# Shaping a nanobody against a bacterial YdhG-like protein

The surface covered by the nanobody on its target, a bacterial YdhG-like domain-containing protein, was made up of loops, strands and parts of helices. It presented aromatic and other hydrophobic side chains alongside positively charged ones.

Target sequence: MLRNANSKSNDVLPGGVDEYIEKCPKDVQVRLTDIRIAIQAAAPGSTETVSYFQMPGYFYEGYDYNGMFAWFSFKKPHVRLHVRPPVLEDNKEDLGGYASTKAIVSFPVDRAIPKILVKKLVKASIKAMKQKNESA

Starting nanobody: EVQLVESGGGLVQAGGSLRLFCAASGFTLSNLAVAWLRQAPGKRREWVALIDDDGDTKYADSVKDRFTISRDNAKNTVSLQMNSLKPEDTAIYFCARRDDSFDVLWGQGTQVTVSS

Co-folded model of the target and the binder:
């Protein structure tokens, strides 16, 4: 739950990422929190938001919407990391047996999150975001 | 070709209603999260409403209780019913979806102008 229930002011709360996680089952919350922490560690100074699609997303200011480089989500029975193409294709060997699409890699809820892999993919996604925005 | 097309915009008096439509071609909208955003002149795009892949809806505080987002899978559309319109609702309205390819597909937008 966001702190909104305990707030006495009309403050704008930080994004709804806490609420997104808290509405998930307890075992899922652990996995999403691990992904969240790994993204934040890989992307210092980034902004966390749900404002575009009410799904946890990460961007750097100064690129507007085009500065998005990662999202995470829950879709039973997986937690998912979303990164920019071609990051997943370029790192296919590192994905092992994890199911993936062009932009989404899925992690079973019943296993620990591979945090080192998540950080690697997020850092690569930041590079892809910057390259796309600079090639225009 | 894969695209989203907004329609239903126009000029309306304050207190009036409009219904916007977002139609998909080249792909199916069912099971995709779809958002409406709007952009007033000189301002950045702001989120208005969302219908997620499970059908749950969420609204910005500024439009809650006045706007309703809904999905029609048979017509492959998402719509935004806008009631009790105010001059501050004047903007270009965009629908958007995010797919498995990470990038967001935007429509070209439809103008809504609310006169006092």
């Amino acid at each position: 739950m966001l702190r909104n229930a305990n707030s006495k002011s009309n403050d704008v709360l930080p994004g709804g990422v806490d609420e997104y996680i808290e509405k998930c089952p307890k075992d899922v919350q652990v996995r999403l929190t691990d992904i969240r922490i790994a993204i934040q560690a890989a992307a210092p100074g980034s902004t966390e938001t749900v404002s575009y699609f009410q799904m946890p997303g990460y961007f750097y200011e100064g690129y507007d919407y085009n500065g998005m480089f990662a999202w995470f989500s829950f879709k039973k029975p997986h937690v998912r990391l979303h990164v920019r193409p071609p990051v997943l294709e370029d790192n296919k060997e590192d994905l092992g047996g994890y199911a993936s699409t062009k932009a989404i890699v899925s992690f079973p809820v019943d296993r620990a999150i591979p945090k080192i892999l998540v950080k690697k993919l997020v850092k690569a996604s930041i590079k892809a975001m910057k390259q796309k925005n600079e090639s225009a | 070709e894969v695209q989203l097309v907004e329609s239903g915009g126009g000029l309306v008096q304050a207190g009036g209603s409009l219904r916007l439509f977002c139609a998909a071609s080249g792909f199916t909208l069912s099971n995709l999260a779809v958002a409406w955003l709007r952009q007033a002149p000189g301002k950045r795009r702001e989120w208005v409403a969302l219908i997620d892949d499970d059908g749950d809806t969420k609204y910005a505080d500024s439009v809650k209780d006045r706007f309703t987002i809904s999905r029609d899978n048979a017509k492959n559309t998402v719509s935004l019913q806008m009631n009790s319109l105010k001059p501050e609702d004047t903007a270009i309205y965009f629908c958007a979806r995010r797919d498995d390819s990470f990038d967001v597909l935007w429509g070209q937008g439809t103008q809504v102008t609310v006169s006092s």

All structures and changes in binding described here were computed, and none was measured at the bench. Residues are numbered sequentially along each chain, not by an antibody scheme.

In the starting model, the binder's third complementarity-determining region (CDR3) set Phe102 against the target around Trp71 and His82, while binder Asp103 formed salt bridges with target Arg84 and Lys132. Binder Ala35, Leu50, Ala96, Arg98 and Val104 gathered around target Phe53.

## Round 1: Arg98→Ala, Ser101→Val and Phe102→Leu

Three CDR3 residues changed together. Arg98 had rested on target Phe53 and Met55, Ser101 had grazed target Pro85 and Ala103, and Phe102 had contacted the target stretches Met68 to Trp71 and His82 to Pro85. The changes decreased the binder's predicted affinity. No reliable pose emerged, and the loss could not be assigned to any one edit.

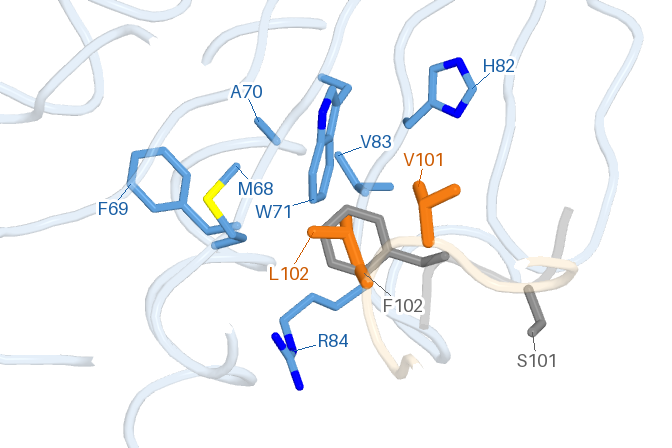
Phe102→Leu and Ser101→Val near target Phe69, Trp71 and His82, with old side chains gray, new ones orange and target residues blue. Dashes in these pictures mark polar contacts in a single prediction; the text counts only contacts that most of the models share.

## Round 2: Phe102→Trp

Binder Phe102, which lay against target Phe69, Trp71 and their neighbours, became tryptophan. Set against the starting design, the variant's predicted binding was inferior. The complex could not be modelled with confidence, but the larger ring may have fitted this site poorly.

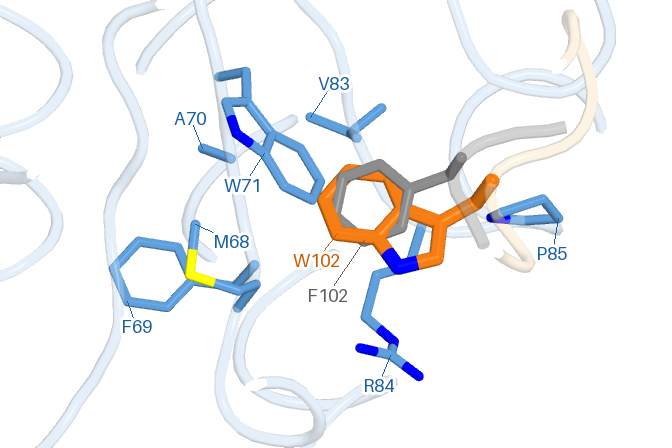
Phe102→Trp beside target Phe69, Trp71 and Arg84.

## Round 3: Asp100→Trp

Tryptophan replaced CDR3 Asp100, which had touched target Ile104. In this variant, the binder's modelled hold on the target was weaker. Its placement was uncertain, and either added bulk or the loss of negative charge near a basic surface could have been responsible.

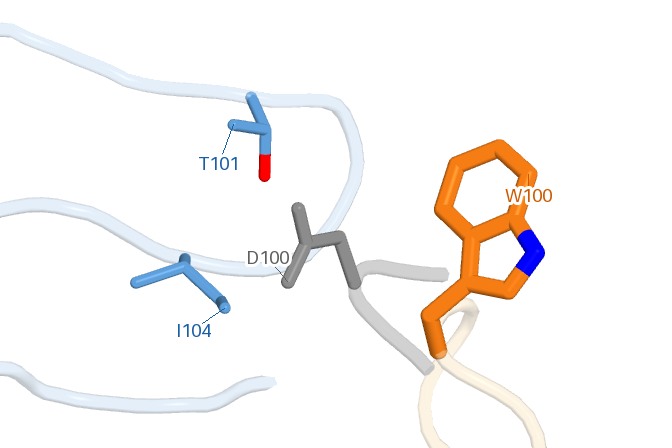
Asp100→Trp with target Thr101 and Ile104.

## Round 4: Ser101→Leu

Binder Ser101, in marginal contact with target Pro85 and Ala103, became leucine. The change left predicted affinity essentially unaltered and was not kept.

In a shifted pose, the leucine met target Phe53, Met55, Trp71 and His82, and its backbone hydrogen-bonded to target Tyr65. Losses elsewhere, including the salt bridge from binder Asp103 to target Arg84, probably offset these gains.

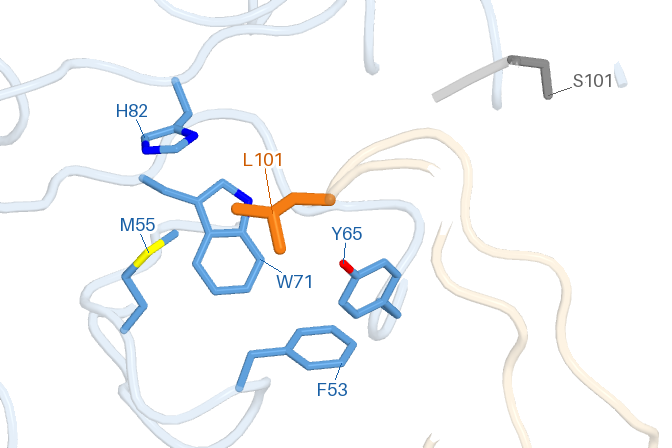
Ser101→Leu among target Phe53, Met55, Tyr65, Trp71 and His82, with the old binder superimposed on the new pose.

## Round 5: Asp100→Tyr

Binder Asp100, next to target Ile104, was exchanged for tyrosine. Compared with the best design so far, still the original, computed binding was inferior. As with tryptophan, no dependable pose resulted, suggesting that a neutral aromatic ring was a poor substitute for this small acid.

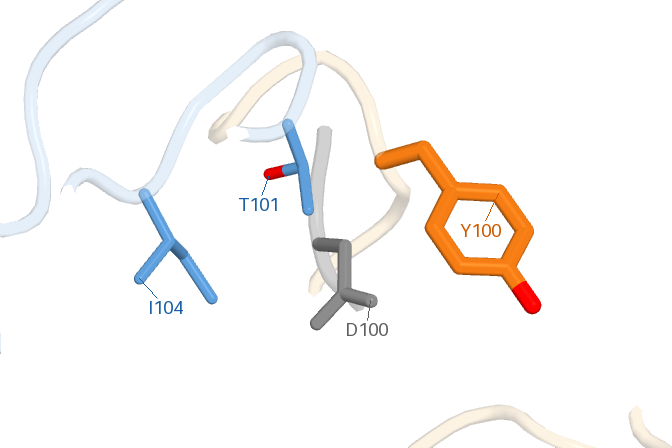
Asp100→Tyr with target Thr101 and Ile104.

## Round 6: Ser101→Arg

Arginine replaced binder Ser101, which had only brushed target Pro85 and Ala103. The variant's predicted hold was weaker, and its contacts could not be established. Since leucine had been tolerated, the difficulty may have been arginine's charge or greater length.

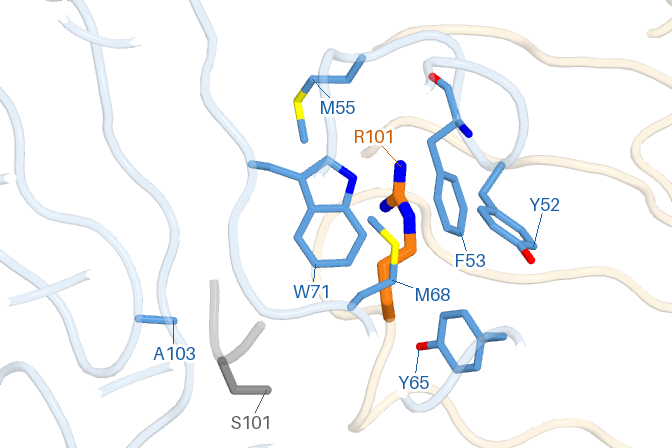
Ser101→Arg, overlaid on the earlier design's pose, near target Phe53, Tyr65 and Trp71.

## Round 7: Leu29→Val

CDR1 Leu29, which had no persistent contact with the target, was shortened to valine. The change did not appreciably alter predicted affinity and was set aside. Valine likewise made no lasting contact, which probably explains the result, although binder Asp100 lost touch with target Ile104.

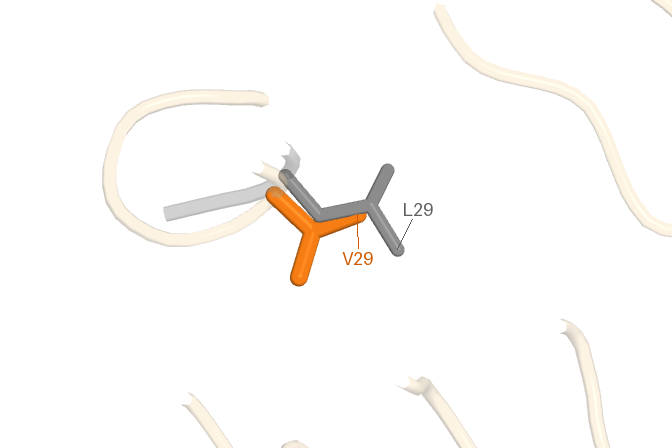
Leu29→Val, with the old binder superimposed on the new pose and no target residue near enough to draw.

## Round 8: Lys58→Arg

CDR2 Lys58, which lay against target Gln54, became arginine. Its computed binding was indistinguishable from that of the starting design, which was retained. Arginine preserved the Gln54 contact but sat near the like charge of target Lys23, and apparently offered no advantage.

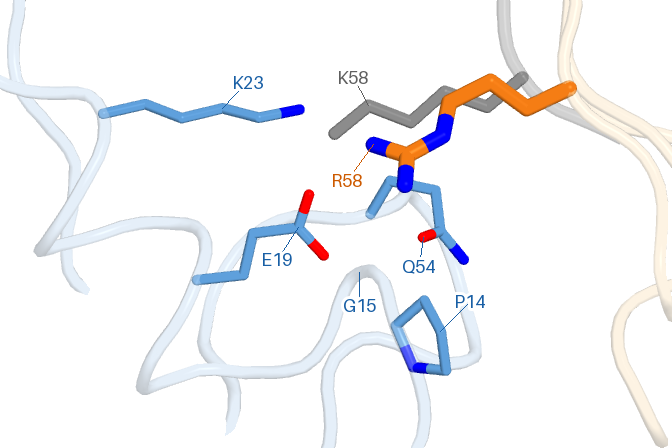
Lys58→Arg with target Glu19, Lys23 and Gln54.

## Round 9: Ala33→Tyr

Tyrosine replaced CDR1 Ala33, which had not consistently reached the target. The binder's predicted hold was far stronger, and the edit was carried forward.

The ring settled on target Phe53 and Met55, and the tyrosine hydrogen-bonded to target Arg80. The pose shifted, giving up a few contacts but allowing binder Asp52 and Asp53 to form salt bridges with target Lys75 and Arg80, respectively. The gain plausibly came from covering hydrophobic surface beyond alanine's reach while bringing the acidic CDR2 up to basic partners.

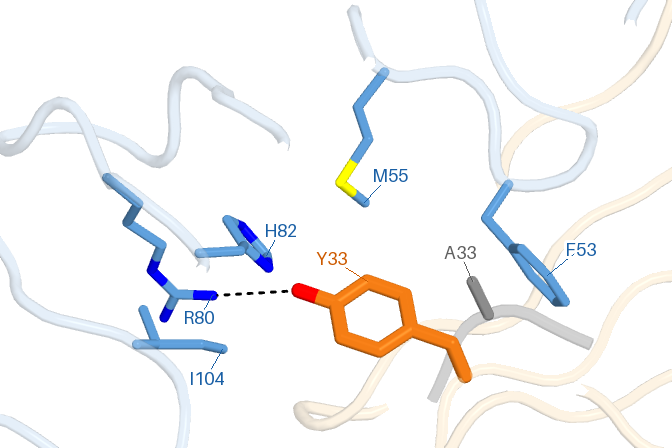
Ala33→Tyr with target Phe53, Met55 and Arg80.

## Round 10: Phe102→Met

In the Tyr33 design, binder Phe102 contacted target Met68 to Trp71 and His82 to Arg84. Changing it to methionine increased predicted affinity, and the edit was kept.

Methionine lay against target Trp71, His82, Arg84 and Ala103. Binder Asp100 gained a salt bridge with target Lys102, while binder Arg98 left target Trp71. A flexible, unbranched side chain may have let CDR3 settle more favorably than a rigid ring did.

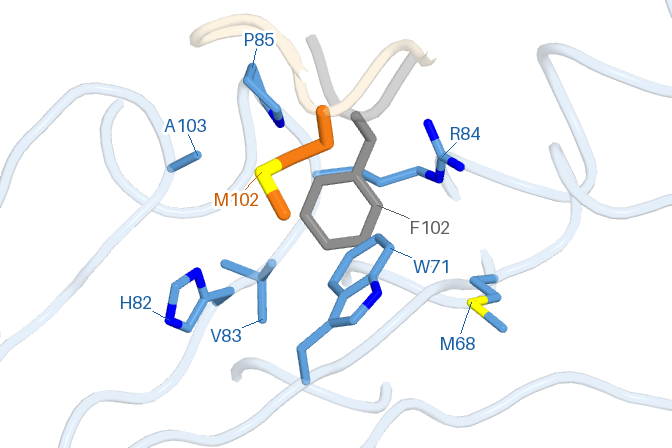
Phe102→Met among target Trp71, His82, Arg84 and Ala103.

## Round 11: Ala35→Glu and Asp53→Leu

These edits replaced CDR1 Ala35, which touched target Phe53, and CDR2 Asp53, which paired with target Arg80. Against the best design so far, predicted binding was superior, and both were adopted.

Glu35 kept the contact with target Phe53 and added a hydrogen bond to its backbone, whereas Leu53 only skimmed target Arg80 and Ile104. Among other rearrangements, binder Lys58 bonded to the backbone of target Gln54, and binder Tyr33 reached target His82 but lost its bond to Arg80. The backbone bonds may have outweighed the lost salt bridge, though neither edit was tested alone.

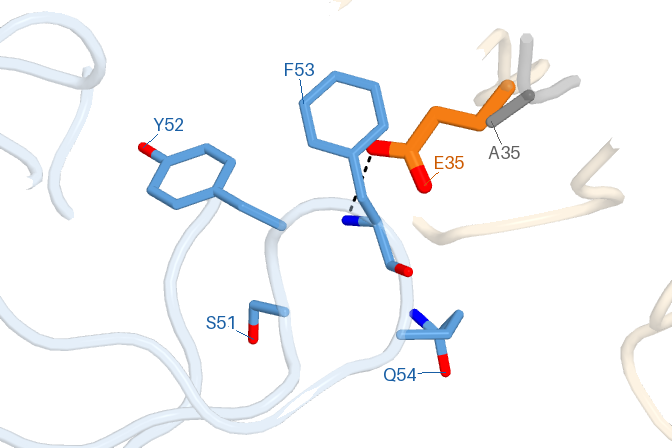
Ala35→Glu beside target Ser51, Tyr52, Phe53 and Gln54.

## Round 12: Asp56→Ala, Asp100→Asn and Val104→Tyr

Before these edits, CDR2 Asp56 formed a salt bridge with target Lys75. In CDR3, Asp100 lightly touched target Pro85, Lys102 and Ala103, and Val104 rested on target Phe53 and Tyr65. The variant's modelled hold was far weaker, and no trustworthy pose was obtained. Removing acids near target lysines, crowding at position 104, or both could account for this.

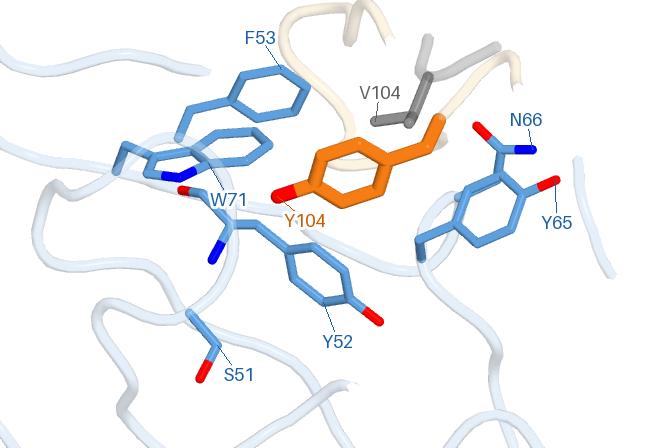
Val104→Tyr, overlaid on the earlier design's pose, near target Tyr52, Phe53 and Tyr65.

## Round 13: Met102→Phe

Binder Met102, by then touching target Phe69, Trp71, His82 to Arg84 and Ala103, was returned to phenylalanine. The reversion decreased predicted affinity, so methionine stayed.

The ring kept those contacts and added target Met68 and Ala70, but binder Asp52 and Asp54 lost their salt bridges to target Lys75. Broader local packing seemingly came at the expense of the fit elsewhere.

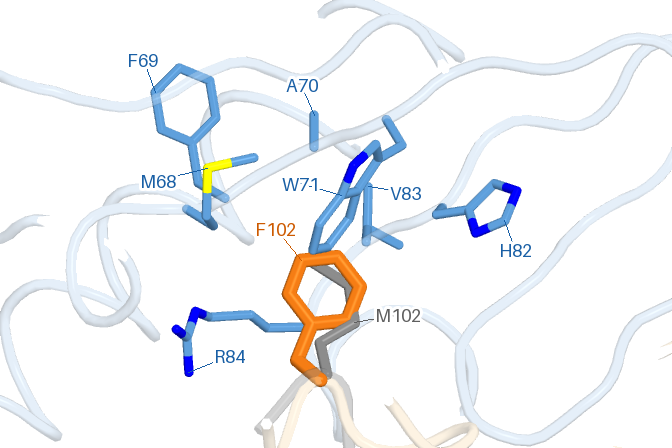
Met102→Phe among target Met68, Ala70, Trp71 and His82.

## Round 14: Arg98→His

Histidine replaced binder Arg98, which lay along target Phe53 and Trp71 and hydrogen-bonded to target His82. Relative to the best design so far, computed binding was far inferior. The variant could not be placed reliably. Histidine, shorter and mostly uncharged, probably could not supply both the packing and the hydrogen bond.

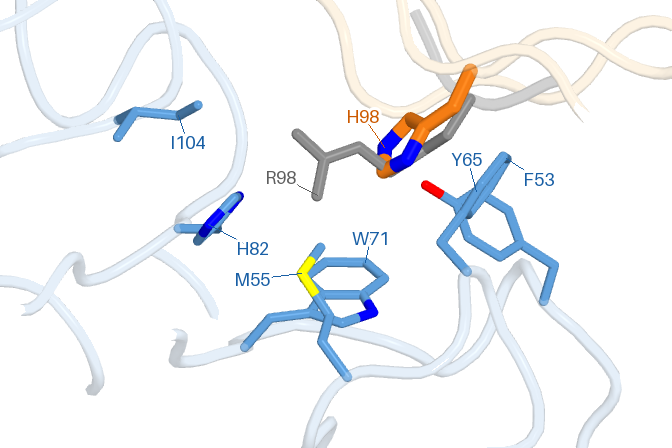
Arg98→His with target Phe53, Trp71 and His82.

## Round 15: Tyr33→Leu and Asp100→Trp

Binder Tyr33 had covered target Phe53, Met55 and His82, while binder Asp100 had grazed target Pro85, Lys102 and Ala103. With both replaced, the predicted hold was far weaker and the pose unresolved. The result agreed with the earlier single edits at these positions, but their shares in the loss could not be separated.

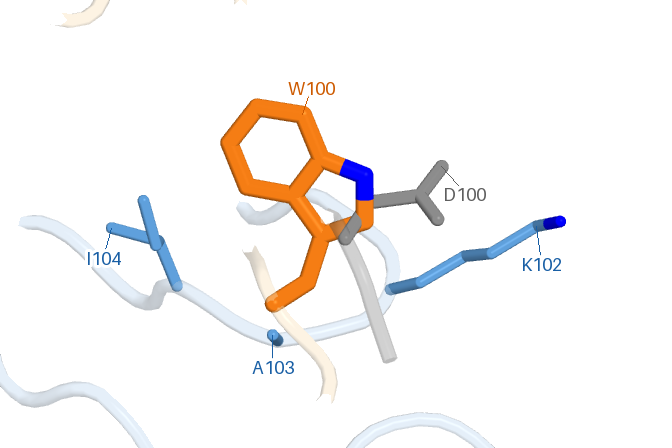
Asp100→Trp, overlaid on the earlier design's pose, near target Lys102, Ala103 and Ile104.

## Round 16: Leu32→Thr, Lys58→Ser and Val104→Leu

Of the binder residues edited, CDR1 Leu32 had no stable target contact, Lys58 bonded to the backbone of target Gln54, and Val104 touched target Phe53 and Tyr65. Together the changes increased predicted affinity, and all were kept.

Neither Thr32 nor Ser58 engaged the target steadily, while Leu104 retained valine's partners and added target Tyr52. Binder Met102 reached target Pro85, although some packing was lost, including that of binder Trp106 on target Tyr65. Leucine's longer reach is a plausible explanation, but its contribution was not isolated.

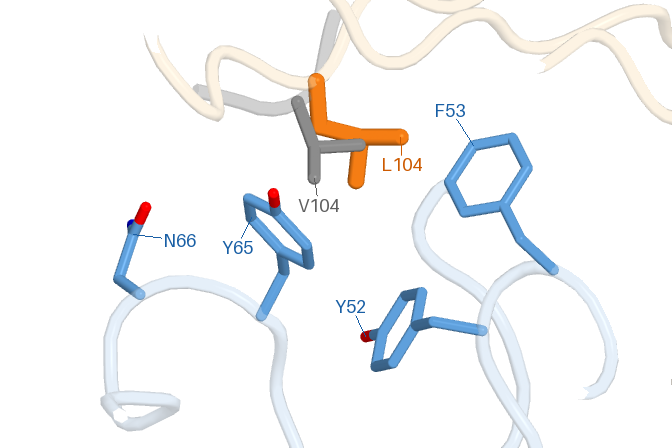
Val104→Leu with target Tyr52, Phe53 and Tyr65.

## The accumulated edits

The best design overall came from round 16, and its predicted binding far exceeded that of the start. It carried Leu32→Thr, Ala33→Tyr, Ala35→Glu, Asp53→Leu, Lys58→Ser, Phe102→Met and Val104→Leu.

Final nanobody: EVQLVESGGGLVQAGGSLRLFCAASGFTLSNTYVEWLRQAPGKRREWVALIDLDGDTSYADSVKDRFTISRDNAKNTVSLQMNSLKPEDTAIYFCARRDDSMDLLWGQGTQVTVSS

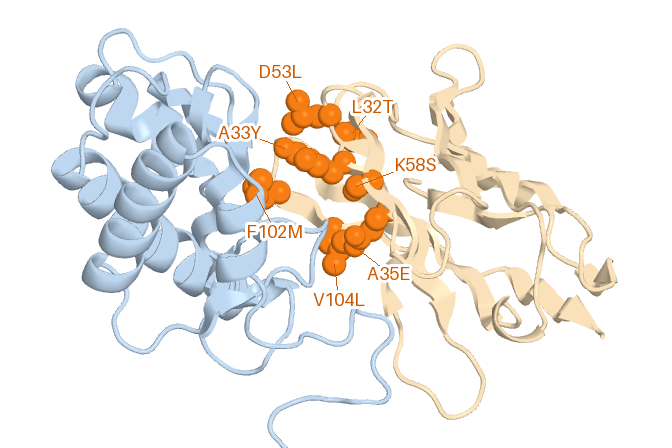
The whole final complex, with the target pale blue, the binder pale orange and side chains that differ from the start as orange spheres.

## What the target wants from a binder

The predictions favored enclosing target Phe53 and its hydrophobic neighbours. The clearest evidence, from single edits, supported an aromatic tyrosine at binder position 33, a long, hydrogen-bonding arginine at 98, and a flexible methionine at 102 against target Trp71. A glutamate at binder position 35, bonding to the target backbone, and an aliphatic leucine at 104 were favored only as parts of combined edits.

Around this core, the preferred model placed binder acids against basic and polar groups. Binder Asp54, Asp56 and Asp103 paired with target Arg80, Lys75 and Lys132, respectively, and binder Asp100 hydrogen-bonded to the target loop from Thr101 to Ala103. Not every acid was needed, since binder Asp53 was given up.

The predictions argued against aromatic rings at binder positions 100 and 102, arginine at 101 and histidine at 98. Extra local contact was not enough by itself: they favored side chains that covered the hydrophobic patch while leaving the binder's acids within reach of the target's positive charges.